Notes on a Nanobody Binder for a PqqD Family Protein

The surface covered here is the edge of a small alphaproteobacterial protein: an exposed strand, the loop that follows it, and one face of a nearby helix. Greasy side chains sit in the middle, with charged ones of both signs around them. The target belongs to the PqqD family, best known from the biosynthesis of the redox cofactor PQQ.

Target, PqqD family protein: MPNAPISESSTSSRNPALIATEVDGEVVMMHLDLGRYFGLDSIATDIWKRLETPMTFAALIDGLQADYEAERAVIAADVARLLAEMADKGLVALG

The binder was a nanobody, a single antibody domain that often reaches its target with the long third loop, CDR3. Residues are numbered sequentially along each chain.

Starting nanobody: QVQLQESGGGLVQPGGSLRLSCTASESLPHVVSRGWYRQISGKERELVARIIIEEGKTDYSDSVKGRFTITRDNTKNTVYLQMNSLKRGDTAVYYCNALLYKLSVWEEIWGQGTQVTVSS

Folding the sequences together gives this model.
């Protein structure tokens, strides 16, 4: 478990300072003030799309579990790592 | 913030040579590729040369093959573009870039560009 773990009730939301669009099924983003460009593929794009409105970790995992054939614990671990990376890059905020 | 800084541009005669440098302000984690692009006035930015870090594979546009060489110095966070047998058509602003990838997140970082002018 991470030292500051994402709980089931933790809320994730998009960073509003990003301009995002979709190219060939993948989200690409630009930070308005920094001139840095980001792209998401695979499950990171799926997570971004689901975060059109803020979501709890539990709700996000429940939705992904319906679409992916993996155990909930596996999905939760992978998603927690992805959310941490996205937060580190300033793409999302974790509550 | 990590920044890329180009240097080595300038005025050169046809047939001449220049060496461009692109230094990152700090070590780049999870870098996939380093490359050089150029923008000829009135045209879209185009790939010139790229090195894929993990494999050491280099890619060149057809217009520069055999004349340009990309190299990397890991210890200095720097990539170089050796440009030989320069032609007037090589006149452009040259930009370096870095592509980072971790956990399904891509990031592109661009330099501010350096002018190369090939003129007699």
């Amino acid at each position: 478990m991470p030292n500051a773990p994402i709980s089931e009730s933790s809320t994730s939301s998009r960073n509003p300072a990003l301009i995002a669009t979709e190219v060939d099924g993948e989200v690409v983003m630009m930070h308005l003030d920094l001139g840095r460009y980001f792209g998401l593929d695979s499950i990171a794009t799926d997570i971004w799309k689901r975060l059109e409105t803020p979501m709890t970790f539990a709700a996000l995992i429940d939705g992904l579990q319906a679409d992916y054939e993996a155990e909930r614990a596996v999905i939760a671990a992978d998603v927690a790592r992805l959310l941490a990376e996205m937060a580190d890059k300033g793409l999302v905020a974790l509550g | 913030q990590v920044q890329l800084q180009e240097s080595g541009g300038g005025l050169v005669q046809p047939g001449g040579s220049l060496r461009l440098s692109c230094t990152a302000s700090e070590s780049l984690p999870h870098v996939v590729s380093r490359g050089w692009y150029r923008q000829i006035s009135g045209k879209e930015r185009e790939l010139v040369a790229r090195i894929i870090i993990e494999e050491g594979k280099t890619d060149y546009s057809d217009s520069v093959k055999g004349r340009f060489t990309i190299t990397r110095d890991n210890t200095k966070n720097t990539v170089y573009l050796q440009m030989n047998s320069l032609k007037r058509g090589d006149t452009a602003v040259y930009y370096c870039n870095a592509l980072l990838y971790k956990l399904s997140v891509w990031e592109e970082i661009w330099g501010q560009g350096t002018q190369v002018t090939v003129s007699s």

On the target, the strand supplied R36, Y37, F38, G39 and L40, the loop D41, and the helix R81, L82, E85, M86 and K89, with L91 just beyond. On the binder, nearly every contact came from CDR3. Its backbone paired with the target's strand at G39 and Y37, through W106 and E108, and with D41 through S104. Around that pairing, K102 and E107 formed salt bridges, while L103 and V105 offered greasy surface.

Changes were tried in turn, each on the best design so far, called the baseline. Both the structures and the outcomes came from computer models; no experiment has checked any of them.

1. The first candidate carried L103E in CDR3. In the baseline, the binder's L103 packed against R81 and E85 on the target's helix. The change swapped a greasy side chain for a negatively charged one. The candidate was predicted to bind worse, so the baseline stayed. The model could not place E103 with confidence, so no new contacts can be read. A likely reason is repulsion between the new negative charge and the target's E85.

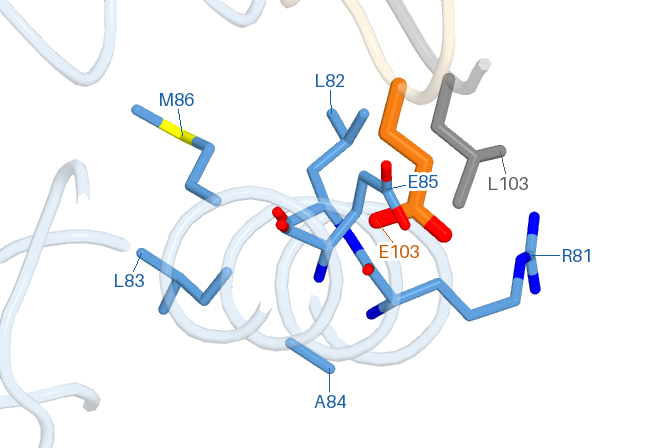
Close-up of L103E laid onto the earlier design's pose, with the old side chain gray, the new one orange and target residues including R81 and E85 blue. In every panel, a dashed line is a polar contact in that particular model; the text goes by what most predictions agree on, which may be fewer bonds.

2. The next candidate carried Y101N, also in CDR3. The binder's Y101 made a hydrogen bond to the target's D41. Asparagine is polar too, but much shorter and without a ring. This candidate was also predicted to bind worse, and the baseline was kept. N101 had no reliable modelled position. Perhaps the shorter side chain could not serve D41 as the tyrosine had.

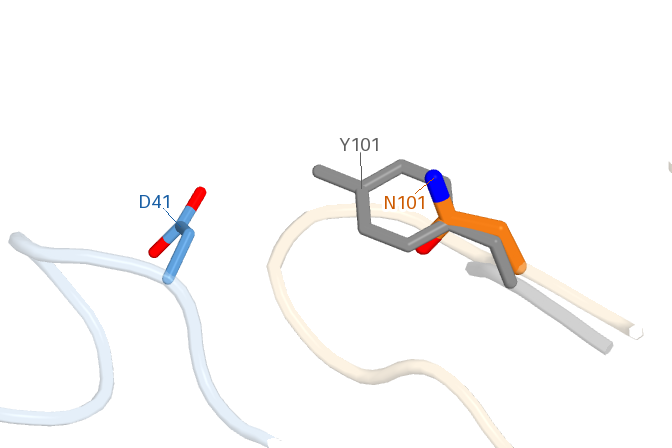
Close-up of Y101N beside the target's D41.

3. Here the change was S104K. The binder's S104 sat against the target's D41, joined to it by a backbone-to-backbone hydrogen bond and by one further hydrogen bond. Lysine is long and positively charged, where serine is small and neutral. Predicted binding was about the same, and the baseline was not replaced. K104 kept the backbone bond and the packing on D41, but the further hydrogen bond was gone. Nearby, L103 no longer packed on R81, nor V105 on E85. Attraction between lysine and the negative D41 may have offset those losses, though no salt bridge was modelled.

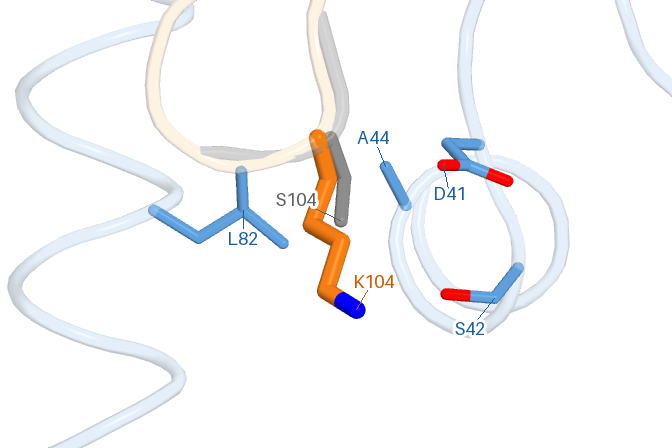
Close-up of S104K with the target's D41, S42, A44 and L82.

4. This candidate carried W106L. The binder's W106 lay over the target's G39 and paired with it backbone to backbone. Leucine is greasy as well, but has no aromatic ring. The candidate was predicted to bind far worse, and the baseline stood. The model gave no trustworthy position for L106. The likely loss is the broad, flat ring that had covered the strand at G39.

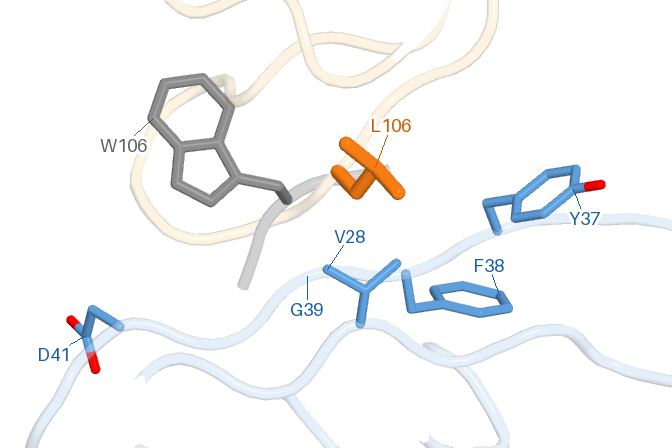
Close-up of W106L with the target's V28, Y37, F38, G39 and D41.

5. Two changes came together, L100D and V105I. The binder's L100 had only a marginal contact with the target's K89, while V105 packed on L40 and E85. One change brought in a negative charge; the other enlarged a greasy side chain slightly. The pair was predicted to bind better and became the new baseline. D100 formed a salt bridge with K89, and I105 now reached L40, L82, E85, M86 and L91. Both sets of contacts suit their surroundings, but the changes were never tried apart, so the gain cannot be divided between them.

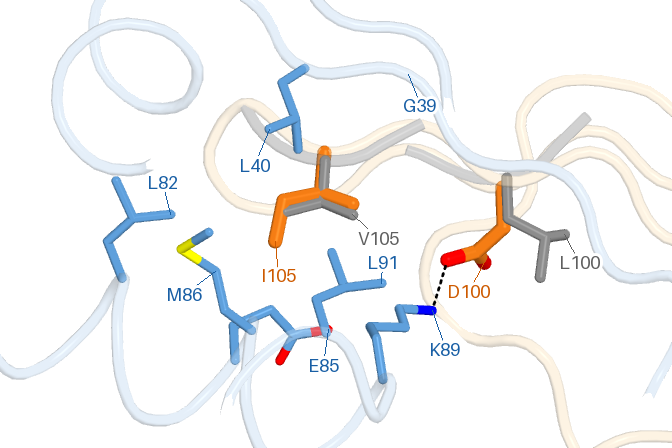
Close-up of L100D and V105I with target residues including L40, L82, M86, K89 and L91.

6. With D100 and I105 in place, the next candidate carried W106H. The binder's W106 now packed on both F38 and G39 of the target, and still paired with G39 through its backbone. Histidine keeps a ring, but a smaller and more polar one. The candidate was predicted to bind far worse, leaving the baseline unchanged. H106 could not be placed with confidence. Its ring may simply have been too small and polar to replace tryptophan's cover.

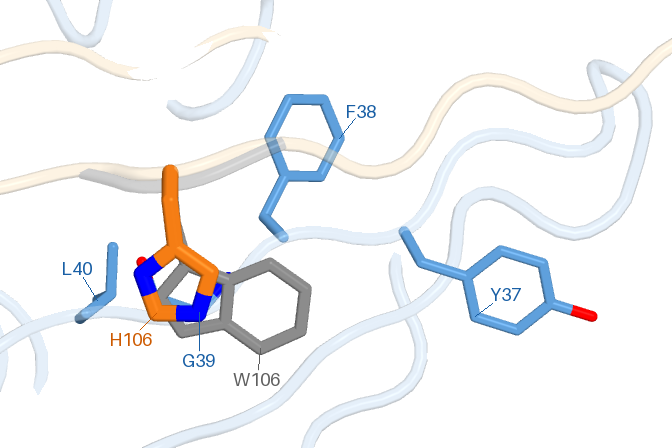
Close-up of W106H with the target's Y37, F38, G39 and L40.

7. This time the change was I105Y. The binder's I105 packed among L40, L82, E85, M86 and L91 of the target, a mostly greasy setting. Tyrosine is larger and carries a polar hydroxyl. Predicted binding was far worse, and I105 stayed in the baseline. No dependable position emerged for Y105. The extra bulk probably did not fit where isoleucine had been snug.

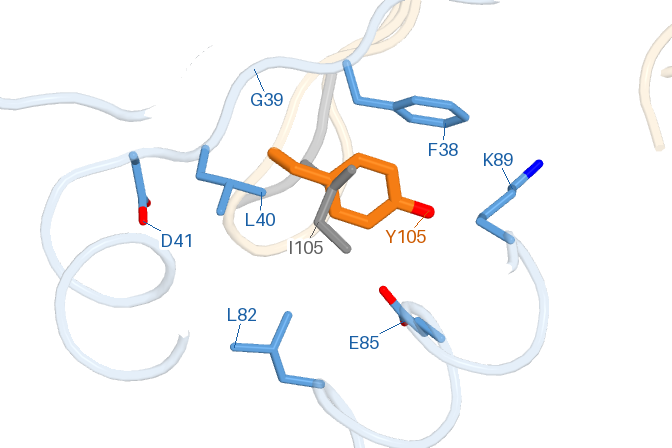
Close-up of I105Y with target residues including L40, L82, E85 and K89.

8. Position 106 was changed again, with W106Y. The baseline tryptophan still packed on the target's F38 and G39 and held the backbone bond to G39. Tyrosine is a smaller aromatic residue with a hydroxyl group. The candidate was predicted to bind better, and Y106 joined the baseline. The backbone bond and the packing on G39 remained, while the packing on F38 was no longer seen. The contacts therefore do not explain the gain.

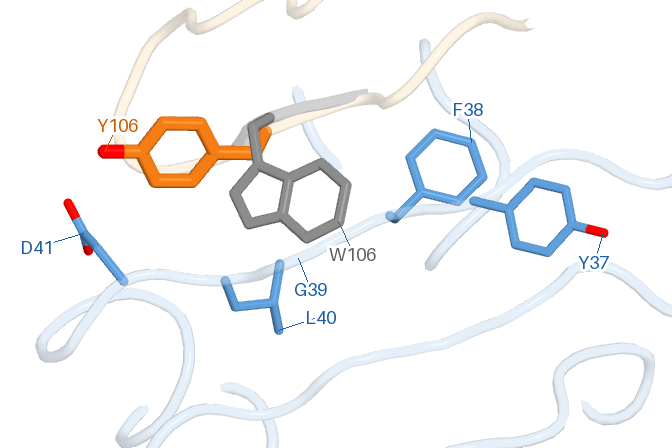
Close-up of W106Y with the target's Y37, F38, G39, L40 and D41.

9. The next candidate carried Y106A, cutting the new tyrosine back to a single methyl group. The binder's Y106 packed on the target's G39 and bonded to it through the backbone. Alanine could in principle keep that backbone bond. The candidate was predicted to bind far worse, and Y106 was retained. A106 had no confident placement. This suggests that the backbone bond needs support from a sizeable side chain.

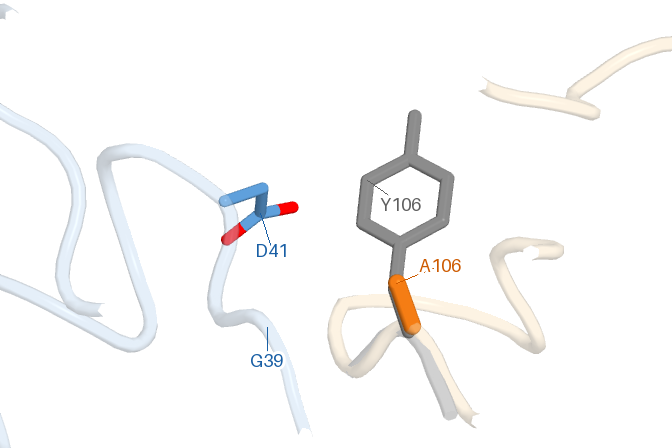
Close-up of Y106A with the target's G39 and D41.

10. Here K102H was tried. The binder's K102 packed on the target's E85 and formed a salt bridge with it. Histidine is shorter and usually only partly charged at neutral pH. Predicted binding was about the same, so the baseline stayed as it was. H102 still packed on E85, but without the salt bridge. That bridge, then, probably adds little in this setting.

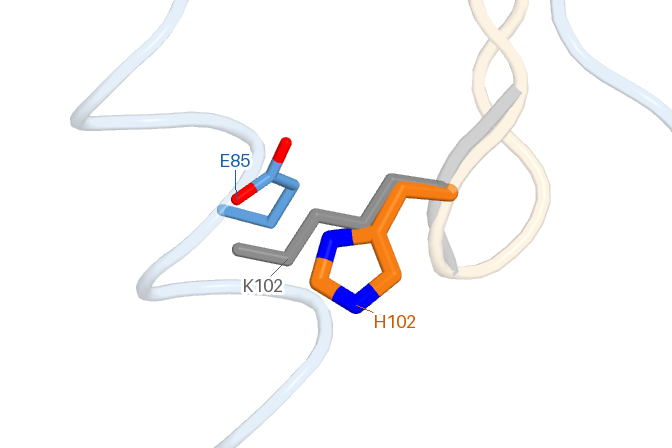
Close-up of K102H beside the target's E85.

11. S104K returned, now on a baseline holding D100, I105 and Y106. The binder's S104 packed on the target's D41 and shared a backbone-to-backbone hydrogen bond with it. This time the candidate was predicted to bind worse, and S104 was kept. K104 showed the same two kinds of contact with D41 as the serine had. The contacts do not account for the drop, nor for the difference from the earlier test.

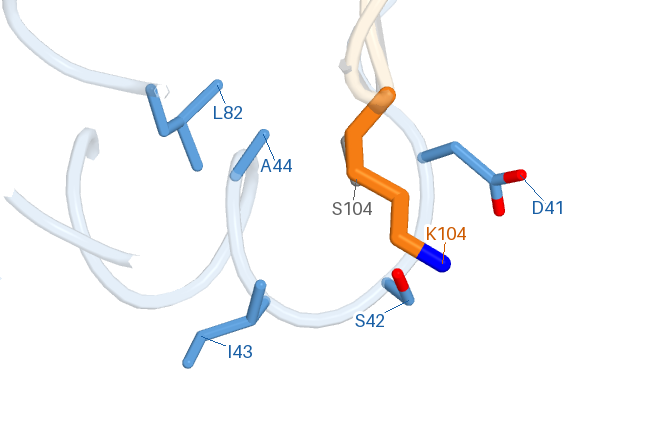
Close-up of S104K with the target's D41, S42, I43, A44 and L82.

12. This candidate carried E107Y. The binder's E107 formed salt bridges with the target's R36 and K89 and packed on F38. Tyrosine could offer a ring to F38, but no negative charge. The candidate was predicted to bind far worse, and E107 remained. Y107 could not be reliably positioned. The likely cost was losing the negative charge that had answered two positive ones.

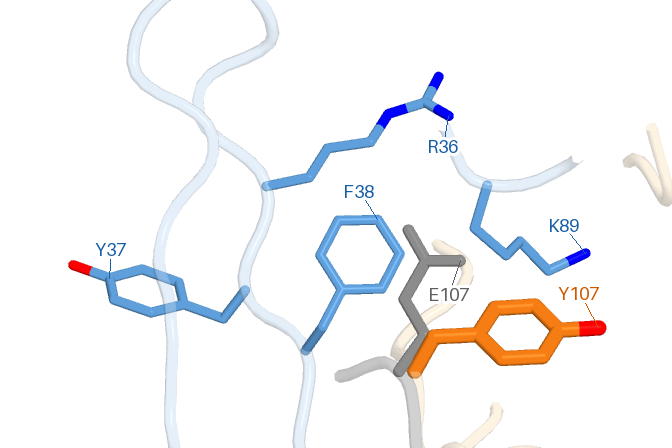
Close-up of E107Y with the target's R36, Y37, F38 and K89.

13. Two changes were made together, I105M and Y106F. The binder's I105 packed on L40, L82, E85, M86 and L91, and Y106 covered the target's G39 while pairing with its backbone. Methionine is greasy but more flexible; phenylalanine is tyrosine without the hydroxyl. The pair was predicted to bind far worse, and the baseline held. Neither new residue had a confident position. Since they were tested together, the fault may lie with either or both.

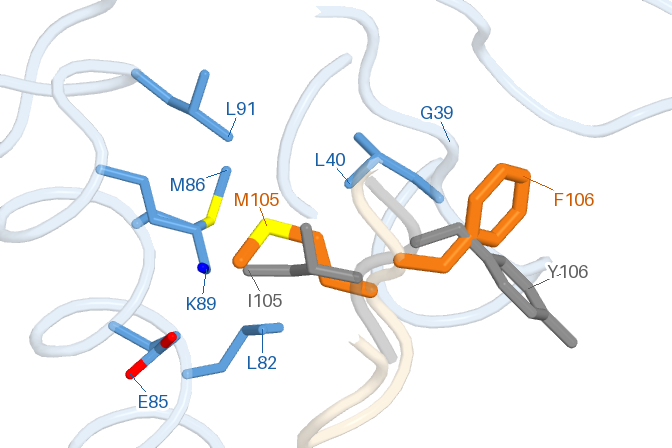
Close-up of I105M and Y106F with target residues including G39, L40, L82, M86 and L91.

14. Another pair followed, K102N and Y106L. The binder's K102 packed on and bridged to the target's E85, while Y106 lay over G39 with its backbone bond. One change removed a charge, the other an aromatic ring. Predicted binding was far worse, and neither change was kept. Both residues lacked a confident placement. Leucine had also done badly at 106 in place of tryptophan, which makes it a suspect, but this pair does not isolate it.

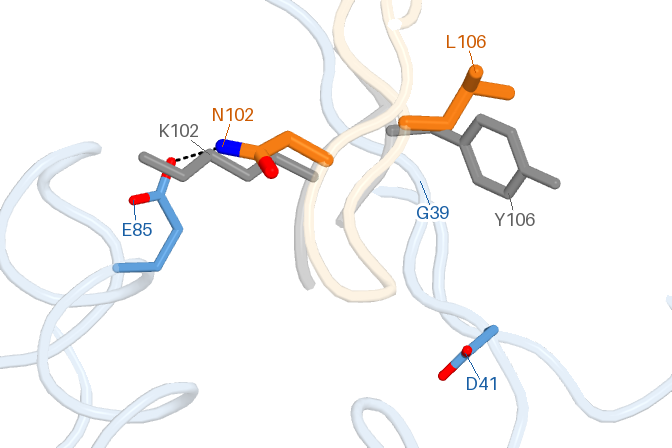
Close-up of K102N and Y106L with the target's G39, D41 and E85.

15. The next pair was I105L and E107D, both conservative on paper. The binder's I105 filled the greasy patch around L40, L82, M86 and L91 and touched E85; E107 bridged to R36 and K89 and packed on F38. Leucine has the same number of atoms as isoleucine in a different shape, and aspartate keeps the charge on a shorter stem. The pair was predicted to bind far worse, and the baseline was unchanged. The model placed neither residue with confidence. Shape or reach could be to blame, but the test cannot say which.

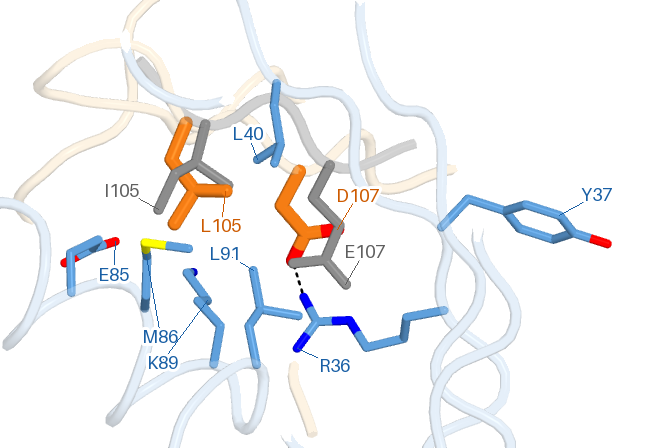
Close-up of I105L and E107D with target residues including R36, L40, E85, M86 and K89.

16. K102R and S104T were then combined. The binder's K102 packed on and bridged to the target's E85, and S104 packed on D41 and bonded to it backbone to backbone. Arginine keeps the positive charge with a bulkier head; threonine keeps the hydroxyl and adds a methyl group. The pair was predicted to bind far worse, and the baseline stayed. Neither residue had a dependable position. Added bulk is common to both changes and may have mattered, but the pair leaves their shares unknown.

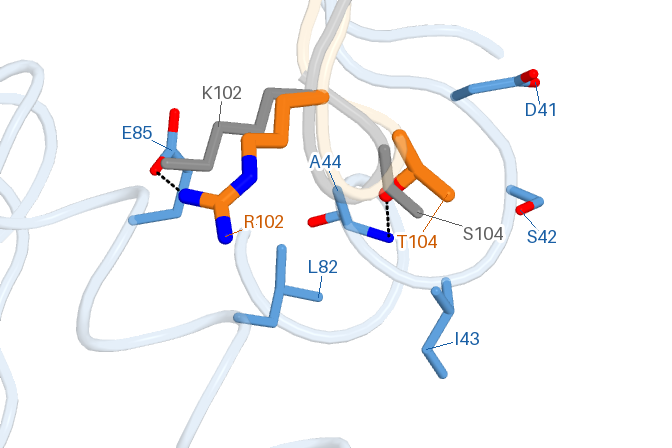
Close-up of K102R and S104T with target residues including D41, S42, A44 and E85.

17. This candidate carried E108L, near the end of CDR3. The binder's E108 paired with the target's Y37 through its backbone, and its side chain had no contact of note. Leucine exchanges a negative charge for a greasy side chain. The candidate was predicted to bind better and became the baseline. L108 kept the backbone bond to Y37, with no new contact listed. The contacts do not explain the gain; shedding a charge that had no partner is one possibility.

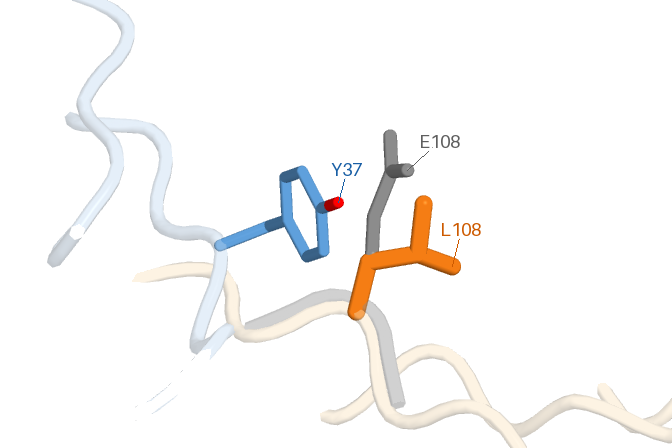
Close-up of E108L beside the target's Y37.

That was the last candidate, and the baseline it left is the best design overall. It carries L100D, V105I, W106Y and E108L, and was predicted to bind far better than the starting nanobody. The model was moderately confident of its interface.

Final nanobody: QVQLQESGGGLVQPGGSLRLSCTASESLPHVVSRGWYRQISGKERELVARIIIEEGKTDYSDSVKGRFTITRDNTKNTVYLQMNSLKRGDTAVYYCNALDYKLSIYELIWGQGTQVTVSS

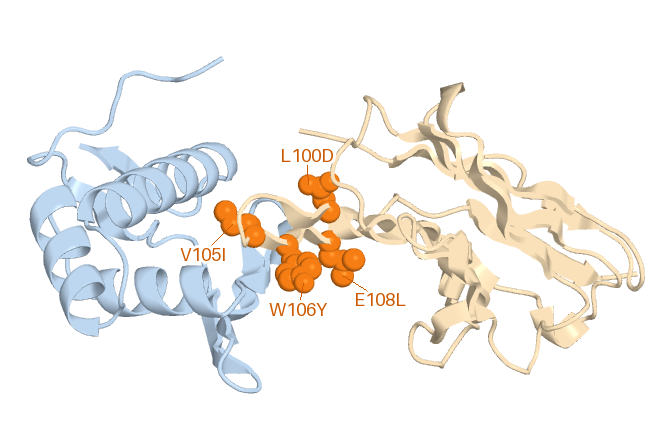
The whole final complex, target pale blue and binder pale orange, with the side chains that differ from the start as orange spheres.

What does this target want from a binder? The predictions favor a CDR3 that pairs with the strand at G39 and Y37 and with D41 in the loop, while its side chains meet the helix. Position 106, over G39, appears to need a large aromatic residue: tyrosine was favored over tryptophan, while leucine, histidine and alanine each fared far worse. Phenylalanine failed only alongside another change, so the value of the hydroxyl is unsettled.

Position 105 faces the greasy patch of L40, L82, M86 and L91, and isoleucine suits it. Tyrosine there was strongly disfavored; methionine and leucine remain doubtful, as each was tested only in a pair. Position 107 seems to need a negative charge facing R36 and K89. Glutamate is the safe choice, with aspartate unresolved. Aspartate at 100 can also bridge to K89, though its own share of the gain is unknown.

Around these, the predictions favor a greasy residue at 103, not a negative one beside E85, and tyrosine at 101, not asparagine, near D41. A small serine at 104 is the safer choice, since lysine was neutral once and worse once. Position 102 is more tolerant, at least of histidine. At 108 the backbone makes the contact, and leucine was preferred to glutamate.

The things to avoid are small or non-aromatic side chains over G39, extra bulk in the greasy patch, and the loss of negative charge opposite R36 and K89. Changes that look mild deserve testing one at a time, because several failed here only in pairs.